# Substitutions in a minibinder against aralkylamine N-acetyltransferase

Target, aralkylamine N-acetyltransferase from Obtectomera (possibly a single domain): MADFVVVMPSMKDAVIQHLRDSFFADEPLNKAVGLCERGQPHAALERLCLATMTDGLSIAAMDGDKVLGVALNGILRHGDIEQSIEKIKQSTDEKFNKIFNILYTVSRDLNLFNTFEVDLIMECRIISVHENARGRGLAKELMKRSIDLARDNEFKLFKVDATGAFSQRICRSLSLEELKSVRYDEYCDESGTPIFRVPPPDHALCVMILKLP

Starting 73-residue minibinder: MSEKRRRLRKRVREFLDLREGEDPDEREDNIEEVVGILRNFLRRYFPDEGFSEFTDEELEEVLREVREEIREE

Modelled complex:
């Protein structure tokens, strides 16, 4: 039986180790560009994960001291997307930059803060379940509890950048709406070559949102 | 140093351990933004420890002190 808890700062090493063993290697875009090897660190991803934990909105599924899965949720504020775009322009991590460029530019172009008349957005940035704990509904429960936390903390908009069929199915099962879809086979460089070659069943990046009352 | 300020320094160290790691360029770019994020961290993780009574100037001072302490290690 898994226990769901808010991620505390003291859990950072266990969370990072879980991600090295799971999400870093398994995420569709990470996999498509060969960003990470299973079990190995990735400096930029780890910095993003740890910084996200400072917001105090992340949830872990635990079996005793073992992390079975996490949802890393952060607060998106005015100017954050633009700052992130500027930061990757200055980075030499080409694979990381390729992934986060599509994520950040698609979200920037949606003009979320003005469109939804909000000043803060709760964003589920990472959802990850260890391969040995899959098939138990943990990912859906992590996202459901993330939405509950957003509601309890009076956020009016919850957002997920769902890069694959599995995360998209979870979002839809929790009534998130697709605000934008970008098919990978239509996301091309200037010569018409797809930027990502993503195998089935993952076909598009979907920006999924849920308005909260 | 007061006991409350001592506890604040401990929590600020936990904050910096998460946020800044080995990227010194981020830790110095916008102190007002960092203080705001720190205040949120303290409110969400340690709401009952009385940290809300510190001014932004006091939080900035503790941030600078703890950063210097870490750098000297």
């Amino acid at each position: 039986m898994a226990d769901f808890v808010v991620v505390m700062p003291s859990m950072k090493d266990a969370v990072i180790q879980h991600l090295r063993d799971s999400f870093f290697a398994d995420e569709p875009l990470n996999k498509a560009v060969g960003l990470c090897e299973r079990g190995q660190p990735h400096a930029a991803l780890e910095r993003l994960c740890l910084a996200t934990m400072t917001d105090g909105l992340s949830i872990a599924a635990m079996d005793g001291d073992k992390v079975l899965g996490v949802a890393l949720n952060g607060i998106l504020r005015h100017g954050d997307i633009e700052q992130s775009i500027e930061k990757i322009k200055q980075s030499t991590d080409e694979k990381f930059n390729k992934i986060f460029n599509i994520l950040y530019t698609v979200s920037r172009d949606l003009n979320l803060f003005n469109t939804f008349e909000v000043d803060l957005i709760m964003e589920c940035r990472i959802i990850s379940v260890h391969e040995n704990a899959r098939g138990r509904g943990l990912a859906k429960e992590l996202m459901k509890r993330s939405i509950d936390l957003a509601r309890d903390n009076e956020f009016k908009l919850f957002k997920v950048d769902a890069t694959g069929a599995f995360s998209q199915r979870i979002c839809r099962s929790l009534s998130l709406e697709e605000l934008k879809s970008v098919r990978y086979d239509e996301y091309c460089d200037e010569s018409g070559t797809p930027i990502f070659r993503v195998p089935p069943p993952d076909h598009a990046l979907c920006v999924m949102i849920l308005k909260l009352p | 140093m007061s006991e409350k300020r001592r506890r604040l320094r401990k929590r600020v160290r936990e904050f910096l351990d998460l946020r800044e790691g080995e990227d010194p360029d981020e830790r110095e770019d916008n102190i007002e933004e960092v203080v705001g994020i720190l205040r949120n961290f303290l409110r969400r993780y340690f709401p009952d420890e009385g940290f809300s009574e510190f001014t932004d100037e006091e939080l900035e001072e503790v941030l600078r002190e703890v950063r210097e302490e870490i750098r000297e290690e």

The target's site includes nonpolar M8, P9, L50 and M53, the neighbouring T54 and G56, and charged K12, D55, R77, D80 and K87. Initially, binder F15, L18, F41 and Y45 cover its nonpolar part, while binder D17 and R44 make polar contacts.

Nothing here is measured: all structures and binding effects are model predictions. Each round alters the working design, the best so far, and is judged against it. Substitutions always refer to the binder.

## Round 1: K4L

Q: Is K4L predicted to hurt binding?

A: No, predicted binding is essentially unchanged. Neither lysine nor leucine at this helix 1 position makes lasting contact with the target, which probably explains the indifference. K4 stays.

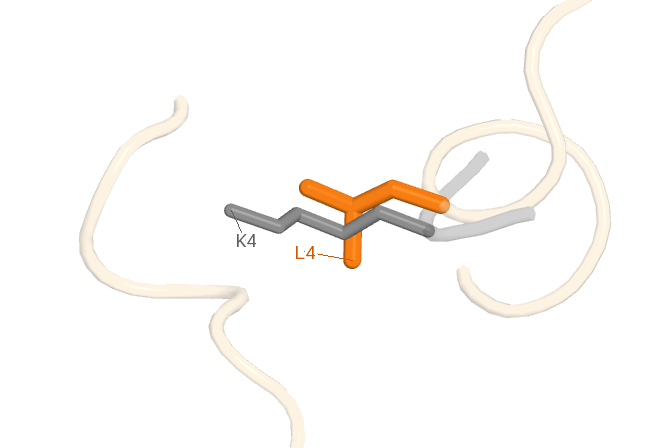
K4L, with the old side chain gray and the new one orange; target residues, blue in these close-ups, are too distant to appear. The close-ups each come from a single predicted structure, whose polar contacts are dashed; the description keeps to bonds found in a majority of the models.

## Round 2: E3R+I37R

Q: Should E3R+I37R be kept for affinity's sake?

A: Yes, it seems to boost computed binding. In helix 2, I37 only grazes target T54 and R77. The longer, positive arginine forms a salt bridge with target D80 and lies against target R77, despite their like charges. Position 3, in helix 1, stays clear of the target. The bridge may help, but neither substitution is tested alone. Both enter the working design.

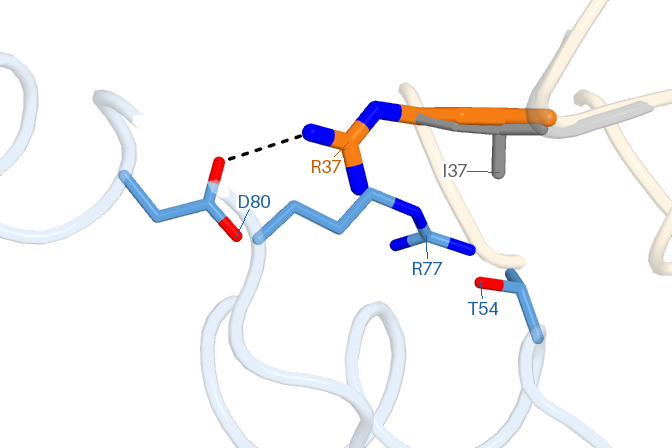
I37R with target T54, R77 and D80.

## Round 3: Y45L

Q: Is predicted binding worse or better with Y45L?

A: Better, in the model. In helix 2, Y45 hydrogen-bonds to the backbone of target V7 and M53. Leucine gives up those bonds and a contact with target T54, but still rests on target M8, P9 and G56. Binder E14 now meets target P9, and binder F46 meets both M8 and P9.

Elsewhere, binder R37 loses its bridge to target D80, and binder E33 no longer sits near that like charge. Leucine's shape plausibly lets its neighbours settle onto the nonpolar patch, outweighing the lost bonds. Y45L is carried forward.

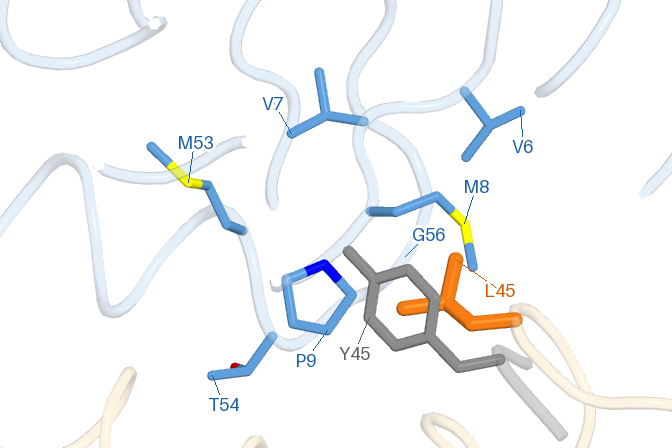
Y45L with target V7, M8, P9, M53 and G56.

## Round 4: S52D+E72R

Q: Is the S52D+E72R variant expected to bind more tightly than the working design?

A: No, it is expected to bind about as tightly. Loop position 52 and helix 3 position 72 remain off the interface. Binder E26 picks up a contact with target K87, without evident benefit. Neither substitution is kept.

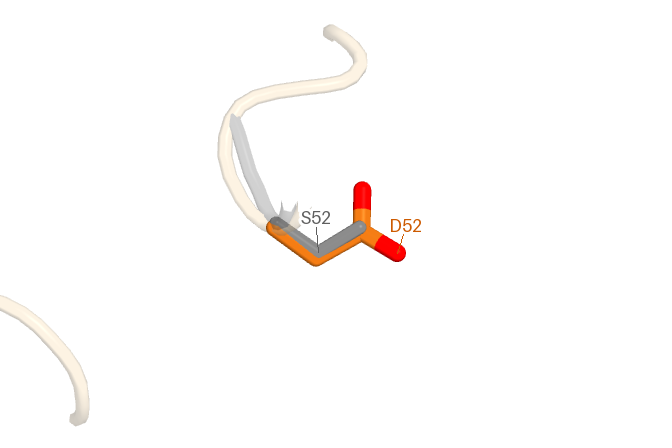
S52D, with no target residue near enough to draw.

## Round 5: F15L+E22W

Q: Does F15L+E22W weaken or strengthen the modelled association?

A: It greatly weakens it in the model. In helix 1, leucine touches target T54 just as F15 does. Loop residue E22 brushes target A51, whereas tryptophan finds no stable partner. These small contact changes do not explain so large a loss. The pair is dropped.

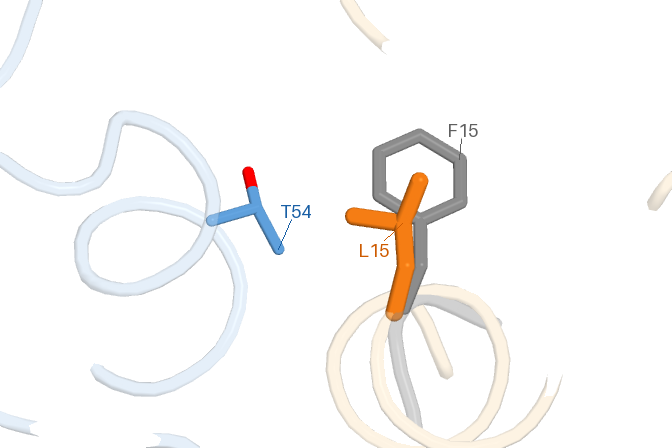
F15L beside target T54.

## Round 6: D17E+R37S+L45M

Q: What does D17E+R37S+L45M do to predicted affinity?

A: It lowers predicted affinity. In helix 1, the longer E17 turns a glancing contact with target K12 into a salt bridge. Serine retains only a faint version of R37's contact with target R77, and methionine covers target M8, P9 and G56 as L45 does. The source of the loss is unclear, but a new salt bridge does not prevent it. None is kept.

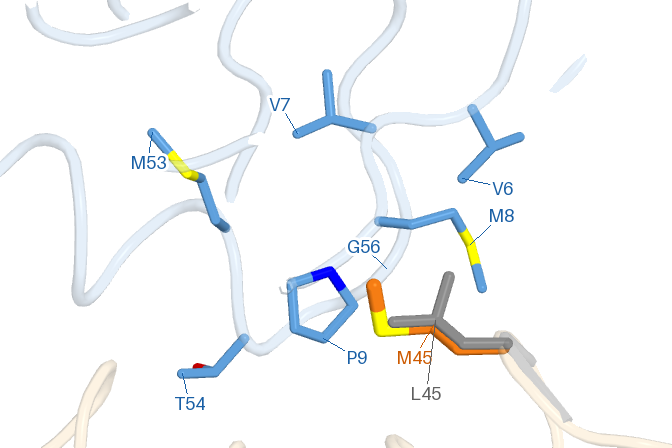
L45M with target M8, P9 and G56.

## Round 7: E20P+R27M+N40G

Q: Does E20P+R27M+N40G hurt computed binding?

A: No, it is predicted to help. Loop residue E20 has no lasting target contact, but proline settles against target L50. Positions 27 and 40, in helix 2, stay off the interface. Binder L18 gains a backbone-to-backbone hydrogen bond with target A51, and binder R37 bridges target D55 and D80, while binder R44 loses its hydrogen bond to target N153.

Proline's rigid, nonpolar ring may suit the target leucine and steady the loop, though its share cannot be separated. All three join the working design.

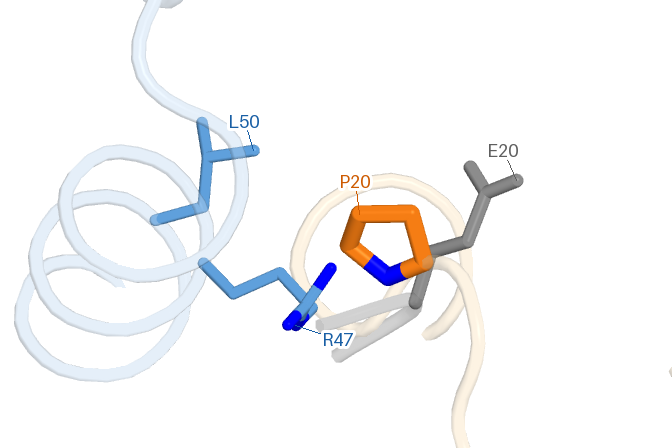
E20P with target R47 and L50.

## Round 8: E14L+R37P+R43I

Q: Should E14L+R37P+R43I be adopted to improve affinity?

A: No, it seems to undermine predicted binding severely. The model cannot place this variant reliably, so its contacts are unknown. In the working design, E14 touches target P9, R37 pairs with target D55 and D80, and R43 skims target N153. Proline lacks a backbone amide hydrogen and may disrupt helix 2, although the other substitutions could also be responsible.

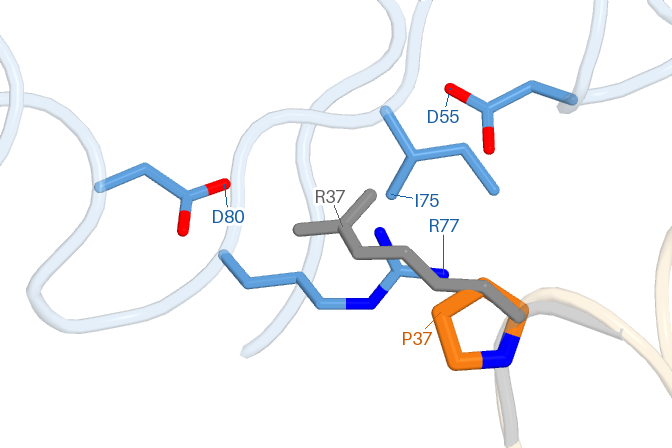
R37P, overlaid on the working design's pose, with target D55, R77 and D80.

## Round 9: L18R+R37Q

Q: Does the model make binding worse or better with L18R+R37Q?

A: Far worse, by prediction, and no dependable bound arrangement emerges. L18, in helix 1, normally nestles among target P9, K12, L50, M53 and T54. Arginine would bring a positive charge into this largely nonpolar spot, beside a lysine. Glutamine would remove R37's salt bridges. This round alone cannot separate the two, and both are discarded.

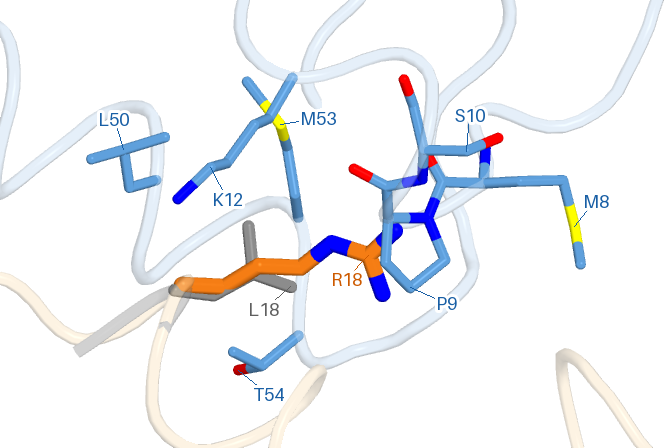
L18R, overlaid on the working design's pose, with target P9, K12, L50, M53 and T54.

## Round 10: E32D

Q: Does the E32D variant bind more tightly in the model?

A: No, it is modelled to bind about equally well. This helix 2 acid keeps its charge when shortened, and neither version engages the target. E32 stays.

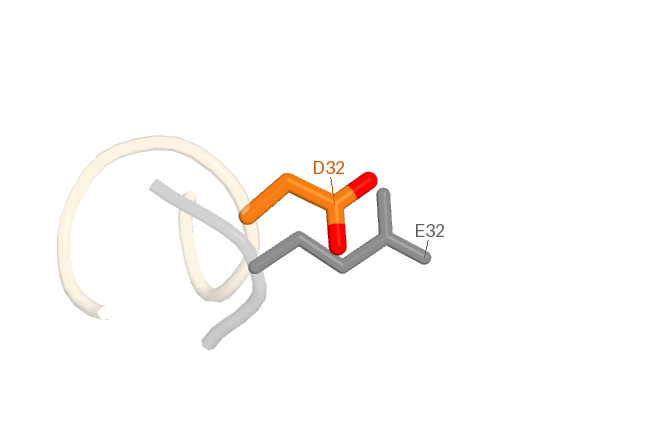
E32D, with no target residue within drawing range.

## Round 11: R37Q

Q: Is R37Q predicted to weaken or strengthen the association?

A: Neither; the prediction hardly moves. Glutamine loses the bridges to target D55 and D80 and only brushes target R77, but it also removes the like-charge pairing with that arginine. These effects may cancel, or the exposed bridges may be worth little. The result points to L18R as the main problem in round 9. R37 stays.

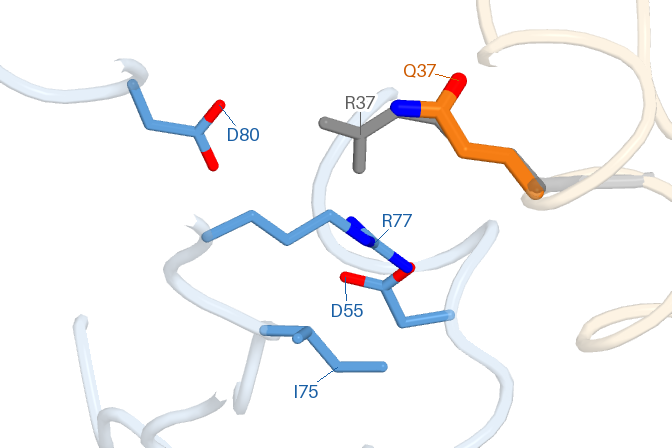
R37Q with target D55, R77 and D80.

## Round 12: F15L+L18F+R37E

Q: How does F15L+L18F+R37E affect computed affinity?

A: It sharply lowers computed affinity. L15 still touches target T54. F18 keeps much of leucine's footprint but loses target M53 and the backbone bond to target A51, suggesting that the ring fits poorly. E37 makes no lasting contact, perhaps repelled by the target's acids, and binder E26 loses a salt bridge with target K87. No single cause is isolated, and nothing is kept.

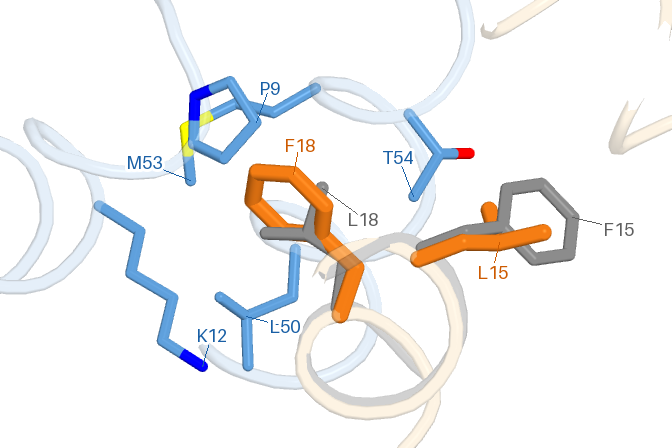
L18F and F15L with target P9, K12, L50, M53 and T54.

## Round 13: E14M+E26H+L45F

Q: Is E14M+E26H+L45F expected to hurt binding?

A: Yes, it badly hurts predicted binding. M14 keeps the contact with target P9, but histidine trades E26's bridge from helix 2 to target K87 for a light touch on target Q83. F45 covers the same residues as leucine, yet binder F46 loses target M8 and P9, and binder L18 loses target M53. As with Y45, a ring here may crowd out its neighbours, though that is only one possible cause. The set is rejected.

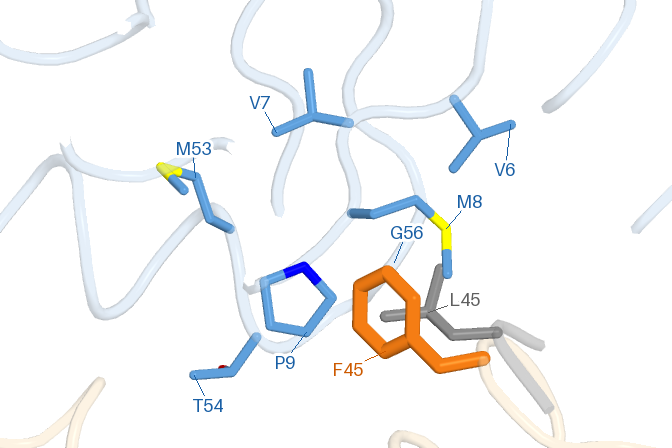
L45F with target M8, P9, M53 and G56.

## Round 14: E26Y+R37Y+F41K

Q: Should E26Y+R37Y+F41K go forward as an affinity improvement?

A: No, it appears to damage computed binding heavily, leaving the binder's placement uncertain. The tyrosines cannot form the salt bridges of E26 and R37. Lysine replaces a helix 2 ring that lies on target P9 and T54, where burying a charge would probably be costly. The individual effects remain unresolved.

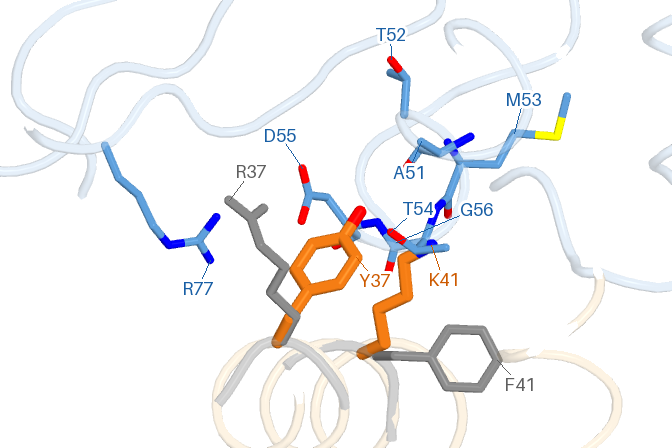
R37Y and F41K, overlaid on the working design's pose, with target T54, D55, G56 and R77.

## Round 15: L18Y+R44Y+E49D

Q: Is modelled binding worse or better with L18Y+R44Y+E49D?

A: The prediction is much worse. Y18 hydrogen-bonds to the backbone of target M8 but loses target L50 and the backbone bond to target A51. In helix 2, Y44 spreads over target G56, L57, I75 and N153, giving up R44's hydrogen bond to the backbone of target D55. Loop position 49 stays out of contact. The new contacts apparently cannot replace the old ones, and all three substitutions are dropped.

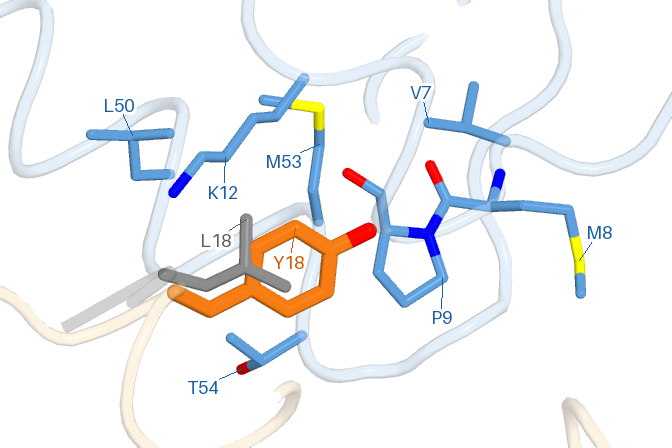
L18Y with target M8, P9, K12, L50 and M53.

## Round 16: E14R

Q: Is the E14R variant predicted to bind more tightly than the working design?

A: No, it is predicted to bind far less tightly, with no trustworthy placement on the target. E14's modest contact from helix 1 to target P9 does not explain this. The acid may matter electrostatically or support the binder's own structure, which would also fit the poor variants containing E14L and E14M. E14 stays.

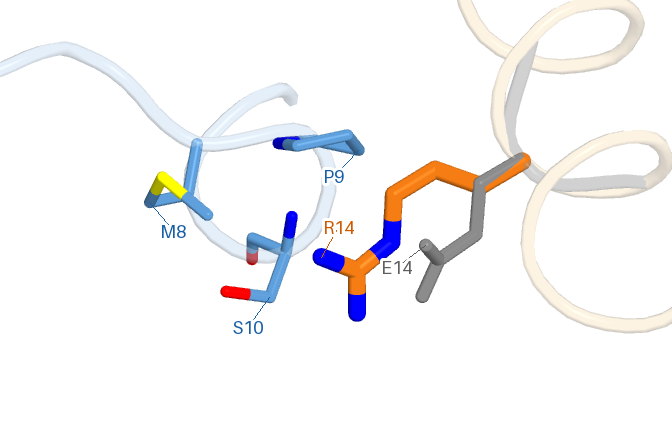
E14R, overlaid on the working design's pose, with target M8, P9 and S10.

## Round 17: L18A

Q: Does L18A weaken or strengthen the computed association?

A: It weakens it in the model. Alanine reaches only target L50, losing target P9, K12, M53 and T54 and the backbone bond to A51. A new hydrogen bond from binder R19 to target T54 does not compensate. Alanine probably underfills a space that leucine fits well, so L18 stays.

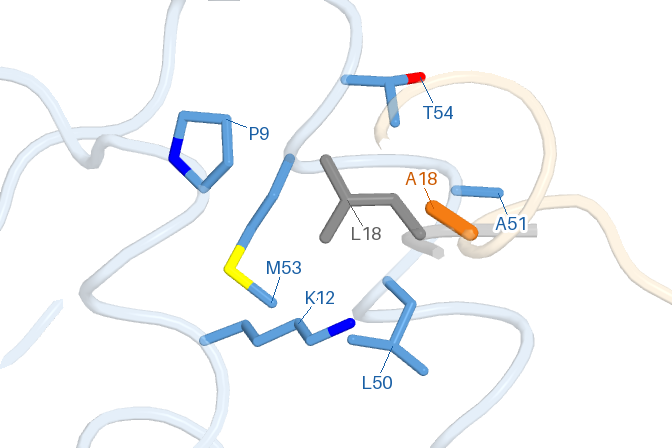
L18A with target P9, K12, L50, A51, M53 and T54.

## Round 18: D17Q+L45I

Q: What is D17Q+L45I expected to do to affinity?

A: It is expected to lower affinity. Q17 preserves D17's backbone hydrogen bond with target K12, and I45 still meets target M8, P9 and G56, so the contacts offer no explanation. Losing a negative charge beside the lysine could matter, as could isoleucine's branching close to the helix backbone. Neither is kept.

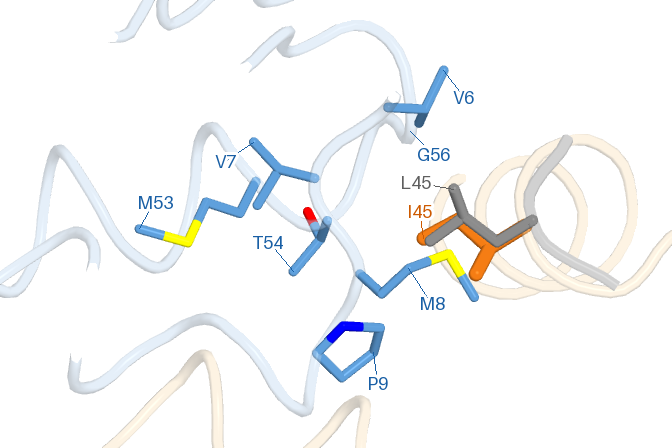
L45I with target M8, P9 and G56.

## The final design

The best design overall, reached in round 7, carries E3R+E20P+R27M+I37R+N40G+Y45L. It is predicted to bind far better than the starting design, and its interface is modelled with confidence.

Final sequence: MSRKRRRLRKRVREFLDLRPGEDPDEMEDNIEEVVGRLRGFLRRLFPDEGFSEFTDEELEEVLREVREEIREE

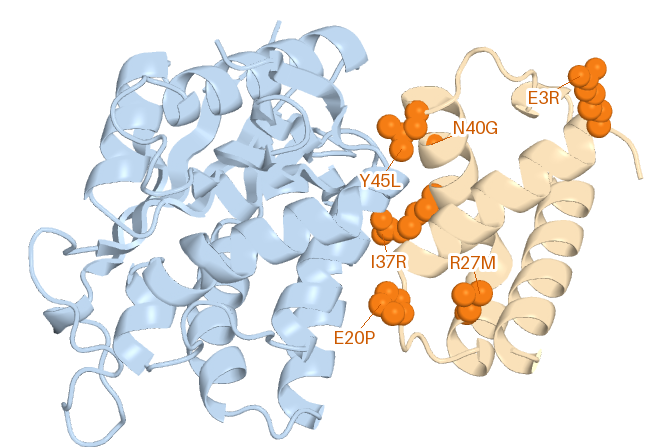
The final complex, with the target pale blue, the binder pale orange and side chains that differ from the start as orange spheres.

## What this target wants from a binder

The predictions favor well-fitted nonpolar side chains over target M8, P9, L50, M53 and T54. Leucine at binder positions 18 and 45 has the clearest support: it beats alanine at 18 and tyrosine at 45 in single substitutions. Binder F15, F41 and F46 complete the patch, and P20 extends it along target L50, although their separate contributions are untested.

Around this core, the predictions favor keeping binder E14, and the best design retains D17 near target K12, E26 paired with target K87, and R44 bonded to the backbone of target D55. Binder position 37 accepts arginine or glutamine about equally, so its salt bridges appear dispensable. The changes tried at binder positions 4, 32, 52 and 72 make little difference.

The predictions argue against arginine at binder position 14 or 18, and against shrinking L18 to alanine. More tentatively, from combined substitutions, they disfavor aromatic rings at 18, other replacements for L45, leucine at 15, proline at 37 and lysine at 41. An extra hydrogen bond or salt bridge is no guarantee of better predicted binding, especially if the nonpolar fit suffers.